# Antibody mutations at a helical face of CutA

The target, the divalent-cation tolerance protein CutA from Planctomycetota, offers a largely helical site where acids, bases and amides surround a few hydrophobic side chains. An antibody Fv must cover this surface while compensating the polar groups it takes away from water.

Target: MGCHQESLKMTQKSTSKDPSQVPNPGSLAIVWTTTADAEQAQSIAGELVQRRLAACVQTDGPIRSTYVWKEEMQVENEYRLAIKTTSEKVADVIDWLAQNHPYEEPEILVTPVTETSPGYLSWAAAQTS

Starting Fv: VH: QVQLQESGAEVMKPGASVKISCKATGYTFNVRSIEWMKQRPGGGLEYIGEIILSRGRTYYNEKFKGKATFTADTSSNTAYMQLSSLTSEDSAVYYCARKQNNGFYWGQGTTLTVSS VL: DIELTQSPATLSVTPGDSVSLSCRASQSVYTNLHWYQQKSHEPPRLLIKYANKLESGIPSRFSGSGSGTDFTLSINSVETEDFGMYFCGQSQYFVKTFGGGTKLEIK

Computed backbone of the complex, before any changes:
Amino acid sequence: MGCHQESLKMTQKSTSKDPSQVPNPGSLAIVWTTTADAEQAQSIAGELVQRRLAACVQTDGPIRSTYVWKEEMQVENEYRLAIKTTSEKVADVIDWLAQNHPYEEPEILVTPVTETSPGYLSWAAAQTS
Amino acid sequence: QVQLQESGAEVMKPGASVKISCKATGYTFNVRSIEWMKQRPGGGLEYIGEIILSRGRTYYNEKFKGKATFTADTSSNTAYMQLSSLTSEDSAVYYCARKQNNGFYWGQGTTLTVSS
Amino acid sequence: DIELTQSPATLSVTPGDSVSLSCRASQSVYTNLHWYQQKSHEPPRLLIKYANKLESGIPSRFSGSGSGTDFTLSINSVETEDFGMYFCGQSQYFVKTFGGGTKLEIK
Repeated sequence: MGCHQESLKMTQKSTSKDPSQVPNPGSLAIVWTTTADAEQAQSIAGELVQRRLAACVQTDGPIRSTYVWKEEMQVENEYRLAIKTTSEKVADVIDWLAQNHPYEEPEILVTPVTETSPGYLSWAAAQTS
Repeated sequence: QVQLQESGAEVMKPGASVKISCKATGYTFNVRSIEWMKQRPGGGLEYIGEIILSRGRTYYNEKFKGKATFTADTSSNTAYMQLSSLTSEDSAVYYCARKQNNGFYWGQGTTLTVSS
Repeated sequence: DIELTQSPATLSVTPGDSVSLSCRASQSVYTNLHWYQQKSHEPPRLLIKYANKLESGIPSRFSGSGSGTDFTLSINSVETEDFGMYFCGQSQYFVKTFGGGTKLEIK
């Protein structure tokens, strides 16, 4: 079960002009964050999708996180979220996560997506409109 | 410890509008979204929606679109909810809340009475 | 919207009794269900988060269980301060929803 649309219902209408002057139709980004348990990840996933802030949120876990905190090595299990969204929604996703994440100082990272299959891009843009 | 202080009780006439405030006080409260709930006599709680304070994005339960409008003043850490075109169905206690570890930290409530 | 149905509507008990309150969701909320206590003229107070995690400062006589659609709040040896209303609430979906409540009252 994935973030797949079996039929494309979105019409992406871009006006055709000189290719060097046509605005890009948009691009995707992945916003990454982690939570302490699967329930928190699932809650975040549902809230982002229902607000049209994300087209799809995939959760991995448990993952092992290793870091130093207060001069001591920490090793703990976490759940990682891959939040698929459009470039124009990234700021709103970050803002929502910063204000609603269970952690006080959550990891929030963005990776831009350099290429996307056209069908997936169209679907994802429709889910975040 | 963060406290949410709501404005005082209101008695309004049908057709009027009212603006309820929710001020966050205390240390460590910074930029966290404010959510609003309605509780009618008899105890039923309904979620109205939320405002994300730094960019001012609002998300409403469809049932309350057109009834409730959220705004905020981040310089004073105050969120507002305006209720328009009041009817007796709007008589309720209104709570603001903020998320805290996926629970809610609630204000004391604002009682609204709409009487003809 | 996800409907939460609480039962019973009222529990009449004597202090020292142990009780269980039920909350049933119309579709799965996984473990994203929380329990609140509300006394007269006060805001709700979080007791249990994520079905079974006790909130800091809440007495250990409170416990929660369940997942999916069926959830239970248990109070072992009810104390006089426990009388009041109890609500379940779900946070799995954007439109948060709450049960109608169970009133815990003295017999």

Numbering is sequential along each chain. All structures and effects come from computation rather than experiment. Each variant is made from, and compared with, the reference, meaning the best design so far.

## The heavy-chain loops, CDR-L1 and CDR-L3

Introduced into the binder, heavy-chain S54R+Q100K improves the predicted affinity. In CDR-H2, S54 hydrogen-bonds to target D95 and Q99, whereas R54 packs against both and forms a salt bridge with D95. Position 100 in CDR-H3 has no steady contact before or after. The effects cannot be separated, and both mutations enter the reference.

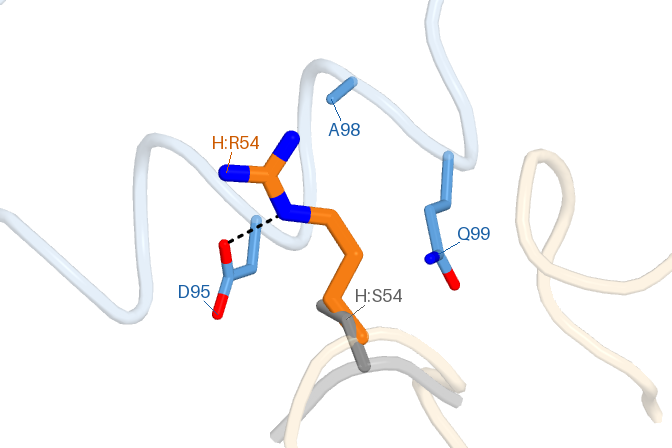
Heavy-chain S54R near target D95, A98 and Q99, with the old side chain gray, the new one orange and target residues blue. Here and below, any dashes link polar atoms that lie close in one sampled model; the text counts only contacts that most of the models share.

The model indicates that light-chain Y30G leaves the interface intact. Glycine gives up the packing of this CDR-L1 tyrosine against target Q42, a contact that seems to contribute little. The reference keeps Y30.

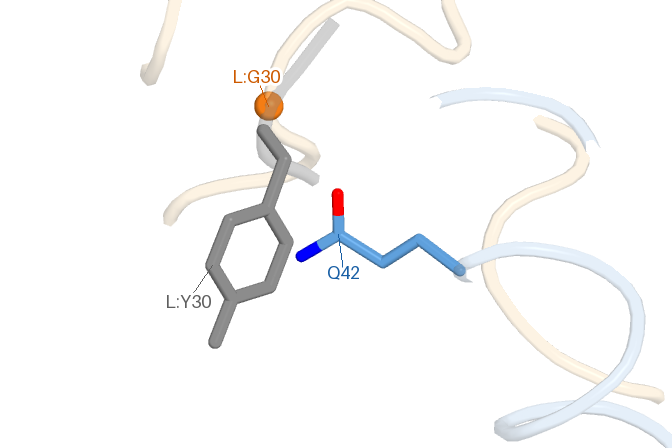
Light-chain Y30G near target Q42.

Modeling suggests that, with heavy-chain S33I+R55S and light-chain Q92N, the binder gains affinity. In CDR-H1, I33 trades the serine's hydrogen bond to target N100 for packing on W96 and Q99, a reasonable match for a nonpolar side chain. S55 replaces salt bridges to target D92 and D95 with a hydrogen bond to D92, and light-chain position 92 switches from target Q42 to a hydrogen bond with S43. The pose also shifts, so no single mutation can be credited. All three are carried forward.

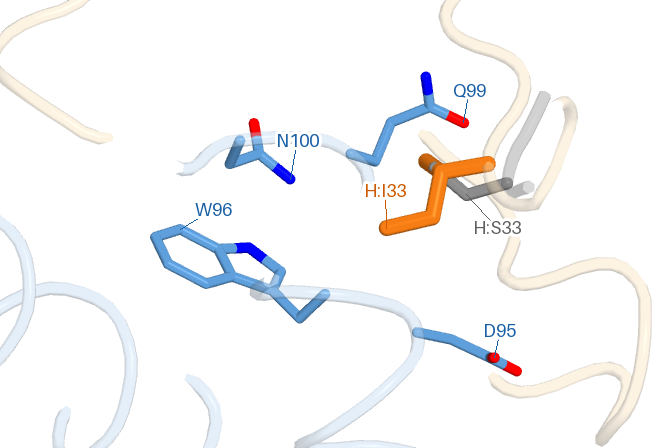
Heavy-chain S33I near target D95, W96, Q99 and N100, with the old binder laid onto the new pose.

## CDR-H1 and other interface positions

Heavy-chain I33Y is predicted to destabilize the complex severely. I33 packs against target W96 and Q99, while the tyrosine variant cannot be placed reliably. A site that accepts serine and isoleucine may lack room for a ring, and I33 stays.

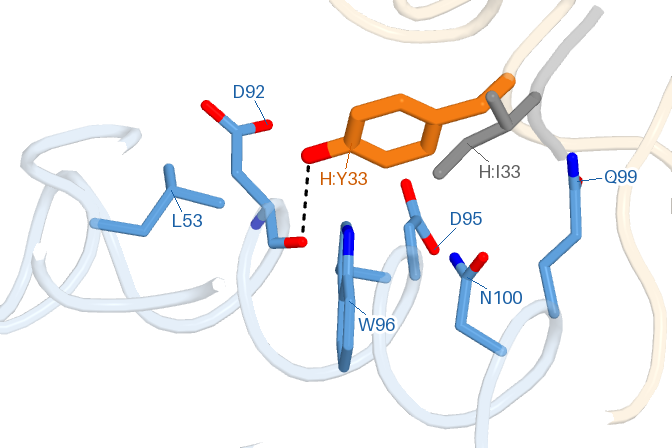
Heavy-chain I33Y near target L53, D92, D95, W96, Q99 and N100.

With heavy-chain N30D+R32G+Y59R, the modelled binder grips the target far worse, and the set is discarded. N30 only grazes target Q99, but R32 forms a salt bridge with D95 and packs on A98, and Y59 lies against R51. Losing those contacts or putting an arginine beside target R51 could each be costly, but the new pose is too uncertain to tell.

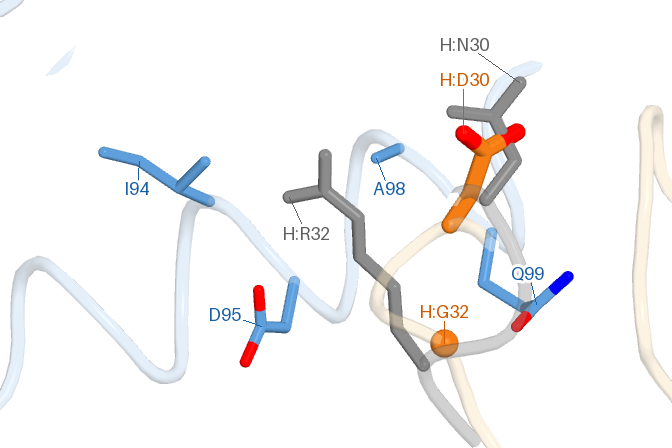
Heavy-chain R32G and N30D near target I94, D95, A98 and Q99, with the variant laid onto the earlier pose.

Light-chain Y93R gives a predicted affinity that is conserved. Both side chains make only marginal contact with target E47, so the added charge finds no salt bridge. The reference is unchanged.

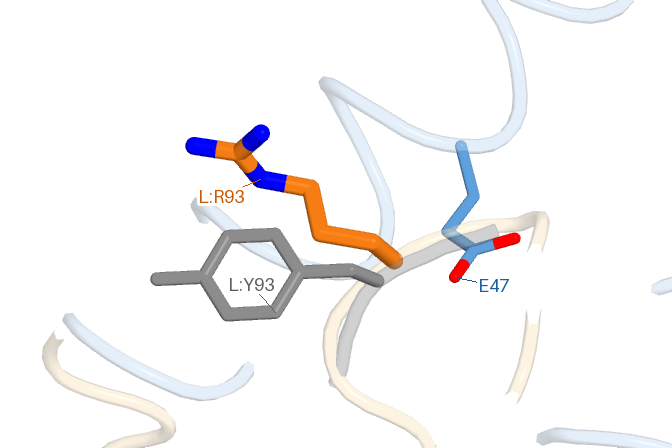
Light-chain Y93R near target E47.

## Target R51, W96 and their surroundings

In the model, heavy-chain E50N greatly weakens the interface. The CDR-H2 glutamate forms a salt bridge with target R51, which the shorter, neutral asparagine hardly reaches. The pose shifts and heavy-chain Y59 loses its hold on R51. Heavy-chain E35 pairs with that arginine instead but apparently cannot compensate, and E50 is retained.

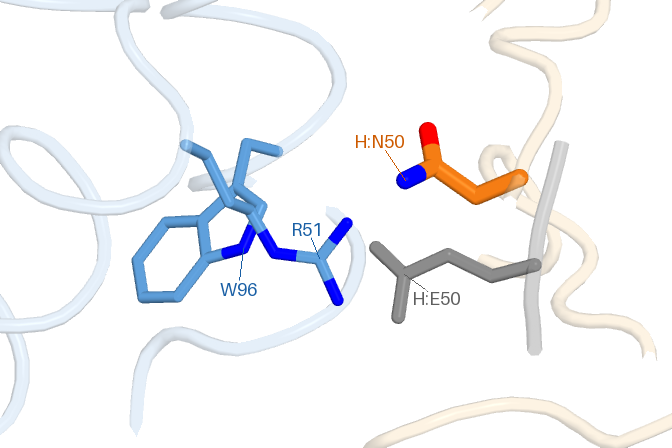
Heavy-chain E50N near target R51 and W96.

Upon heavy-chain I52F, the binder is predicted to gain affinity. Isoleucine packs against target D92 and D95, whereas phenylalanine reaches L53 and W96 while still touching D92. The ring probably benefits from covering this hydrophobic patch. Heavy-chain N101 and N102 also gain backbone hydrogen bonds to target Q99, and F52 joins the reference.

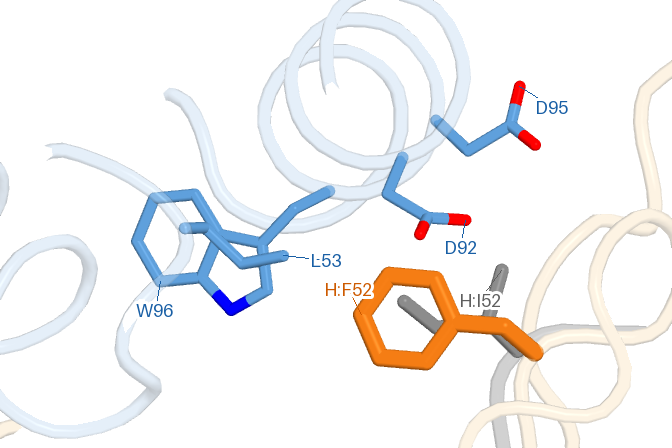
Heavy-chain I52F near target L53, D92, D95 and W96.

Light-chain Y30S leaves the computed stability of the complex unchanged and is not adopted. Packing against target E39 gives way to a hydrogen bond with the same residue. Together with the glycine result, this suggests a permissive position.

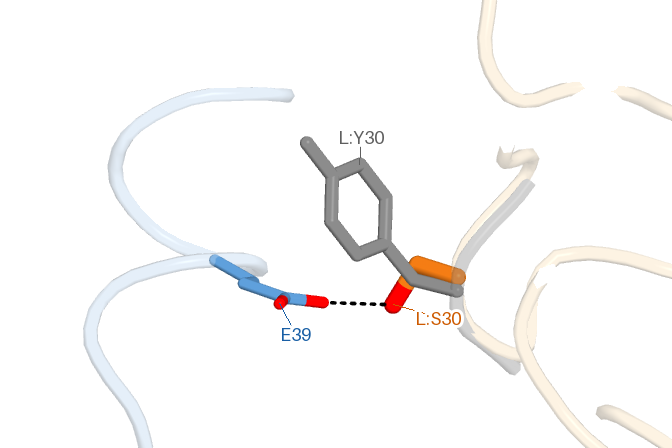
Light-chain Y30S near target E39.

With heavy-chain E50S+S55A+K100M, the predicted grip is far worse. S50 loses the salt bridge to target R51, and A55 loses the hydrogen bond to D92. M100 lacks the hydrogen bonds that K100 now makes to the backbone of target A98 and E104. The E50N result makes position 50 a likely contributor, although the other losses may matter too. None of the three is kept.

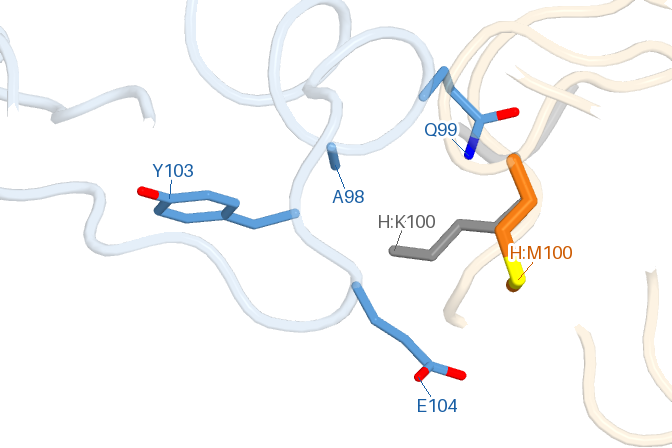
Heavy-chain K100M near target A98, Q99, Y103 and E104.

## Positions facing target S43, D95 and E104

Introducing heavy-chain V31Y and light-chain N92P conserves the predicted affinity. Position 31 only brushes target Q99 with either side chain. Proline exchanges a hydrogen bond to target S43 for packing on W96 and N100, while heavy-chain R32 loses its salt bridge to D95. Gains and losses may cancel, and the reference stands.

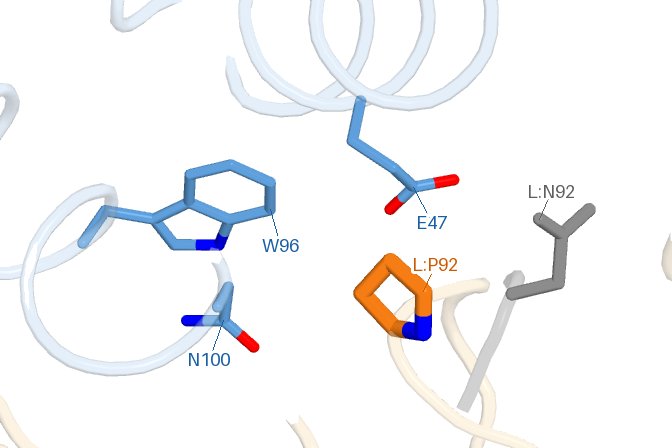
Light-chain N92P near target E47, W96 and N100, with the old binder laid onto the new pose.

According to the model, heavy-chain R54V leaves the interface about as strong as before. Valine makes little contact with target D95, and both R54 and heavy-chain R32 lose their salt bridges to it. These ion pairs may be worth little more than the hydration they displace. R54 remains in the reference.

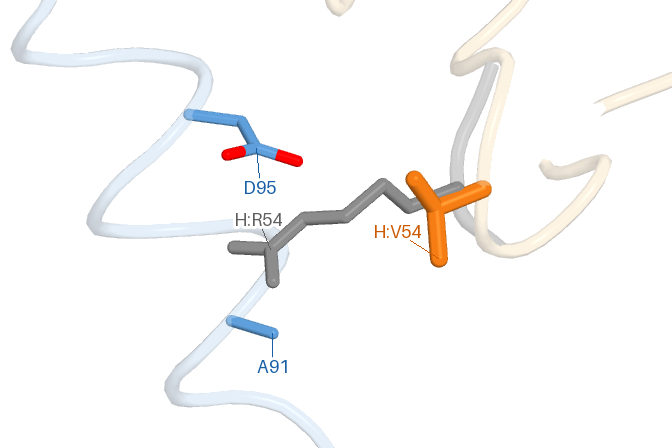
Heavy-chain R54V near target A91 and D95.

Modeling suggests that the binder retains its affinity with light-chain K49Y. The framework lysine pairs with target E104, while tyrosine finds no steady partner. This salt bridge also appears dispensable, and the mutation is not carried forward.

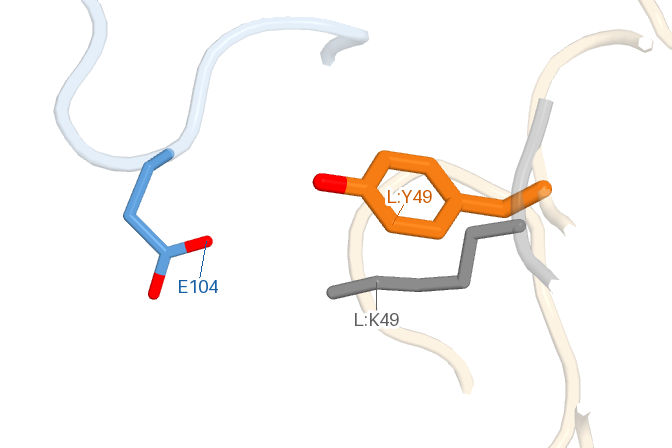
Light-chain K49Y near target E104.

## CDR-H2, CDR-L3 and neighboring loops

Heavy-chain F52Y strongly destabilizes the modelled complex, so F52 stays. Both rings pack on target L53, D92 and W96, and the contacts alone do not explain so large a loss. One possibility is that the added hydroxyl is crowded or buried without a hydrogen-bond partner.

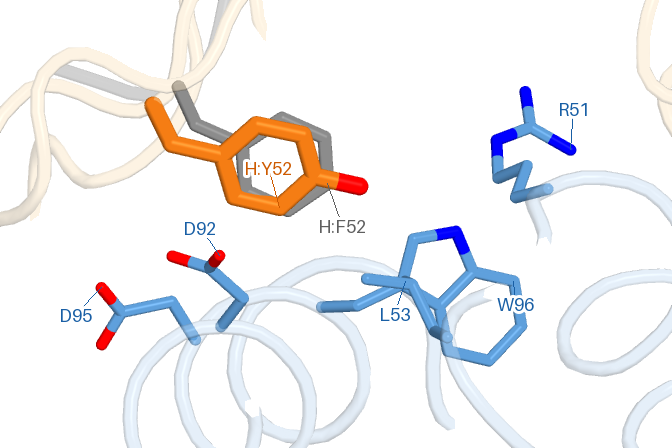
Heavy-chain F52Y near target R51, L53, D92, D95 and W96.

With light-chain K96Y, the binder is expected to grip the target better. The CDR-L3 lysine, which no longer pairs with target E47 in the reference, sits close to the like charge of R51. Tyrosine hydrogen-bonds to both and packs on E47, plausibly replacing repulsion with a hydroxyl that can both donate and accept. Y96 enters the reference.

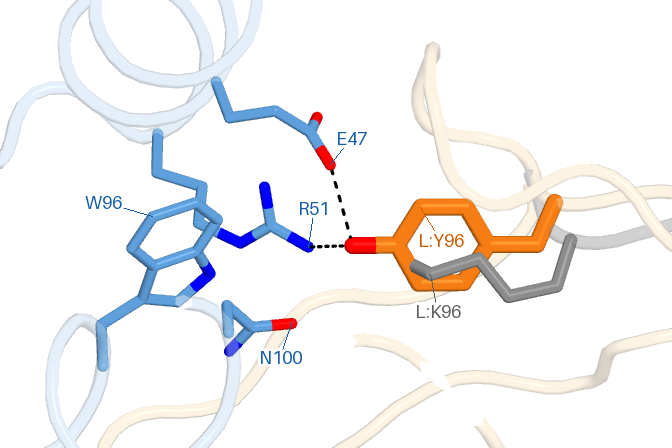
Light-chain K96Y near target E47, R51, W96 and N100.

Combining heavy-chain R32Y+F52R with light-chain S91Y severely compromises the predicted affinity and yields no reliable pose. The variant removes the arginine that engages target D95 and A98, puts a charge where phenylalanine covers L53 and W96, and enlarges a serine that skims E47. The charge is a plausible cause, but it is not tested alone. The set is dropped.

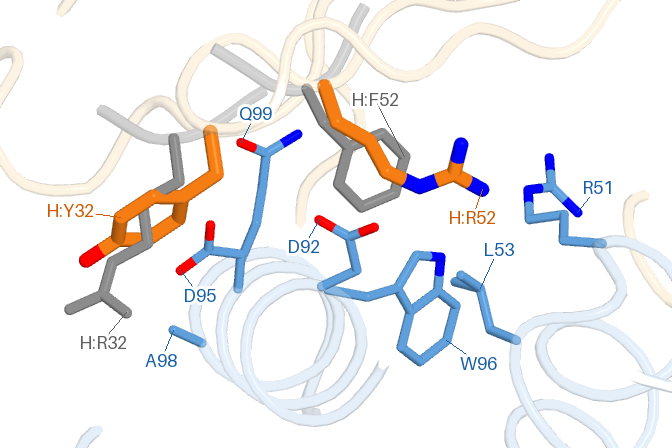
Heavy-chain R32Y and F52R near target R51, L53, D92, D95, W96, A98 and Q99.

The model indicates that heavy-chain R54Q with light-chain S91D+Y93R leaves the interface intact. Q54 forfeits the salt bridge to target D95, echoing the valine result. D91, like serine, scarcely meets target E47, and R93 packs on G46. The reference is retained.

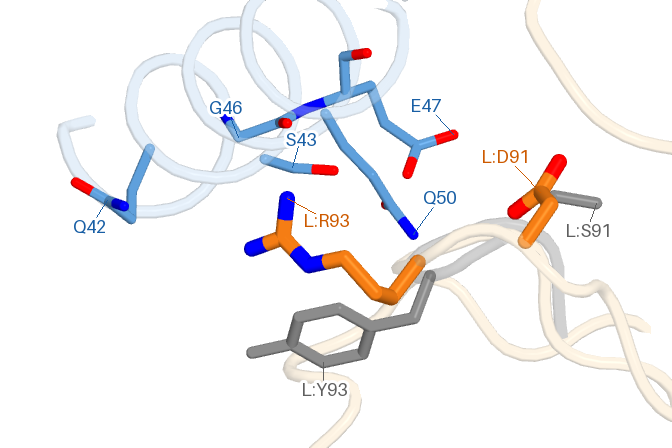
Light-chain Y93R and S91D near target Q42, S43, G46, E47 and Q50.

## The complete interface

The best design carries heavy-chain S33I+I52F+S54R+R55S+Q100K and light-chain Q92N+K96Y. It is predicted to bind far better than the starting Fv, with a confidently modelled interface.

Final Fv: VH: QVQLQESGAEVMKPGASVKISCKATGYTFNVRIIEWMKQRPGGGLEYIGEIFLRSGRTYYNEKFKGKATFTADTSSNTAYMQLSSLTSEDSAVYYCARKKNNGFYWGQGTTLTVSS VL: DIELTQSPATLSVTPGDSVSLSCRASQSVYTNLHWYQQKSHEPPRLLIKYANKLESGIPSRFSGSGSGTDFTLSINSVETEDFGMYFCGQSNYFVYTFGGGTKLEIK

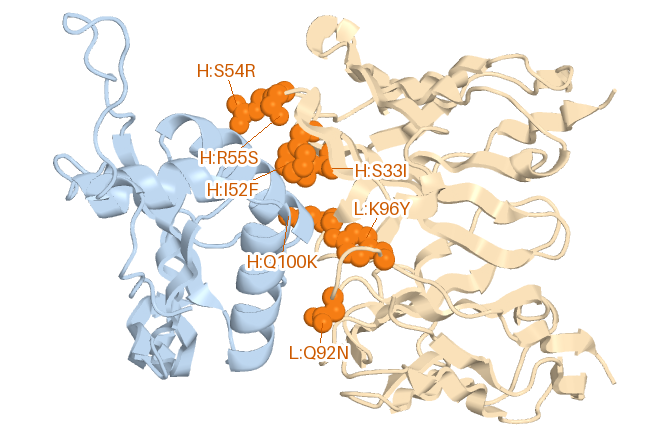
The final complex, with the target pale blue, the binder pale orange and side chains that differ from the start as orange spheres.

The predictions favor a binder built around target R51 and the adjacent L53/W96 patch. R51 is best met by glutamate at heavy-chain 50, with tyrosine rather than lysine at light-chain 96 to link it to E47. The patch favors phenylalanine at heavy-chain 52 and accommodates isoleucine at heavy-chain 33. Heavy-chain R32, S55, Y59 and K100 add further contacts, although their individual worth is untested, and CDR-H3 hydrogen-bonds along target A98 to E104.

Light-chain positions 30, 49 and 93 and heavy-chain position 54 tolerate the replacements tried, so the salt bridges to target D95 and E104 look optional. The predictions argue against neutralizing heavy-chain 50, placing tyrosine at heavy-chain 33 or 52, and leaving a positive charge beside target R51.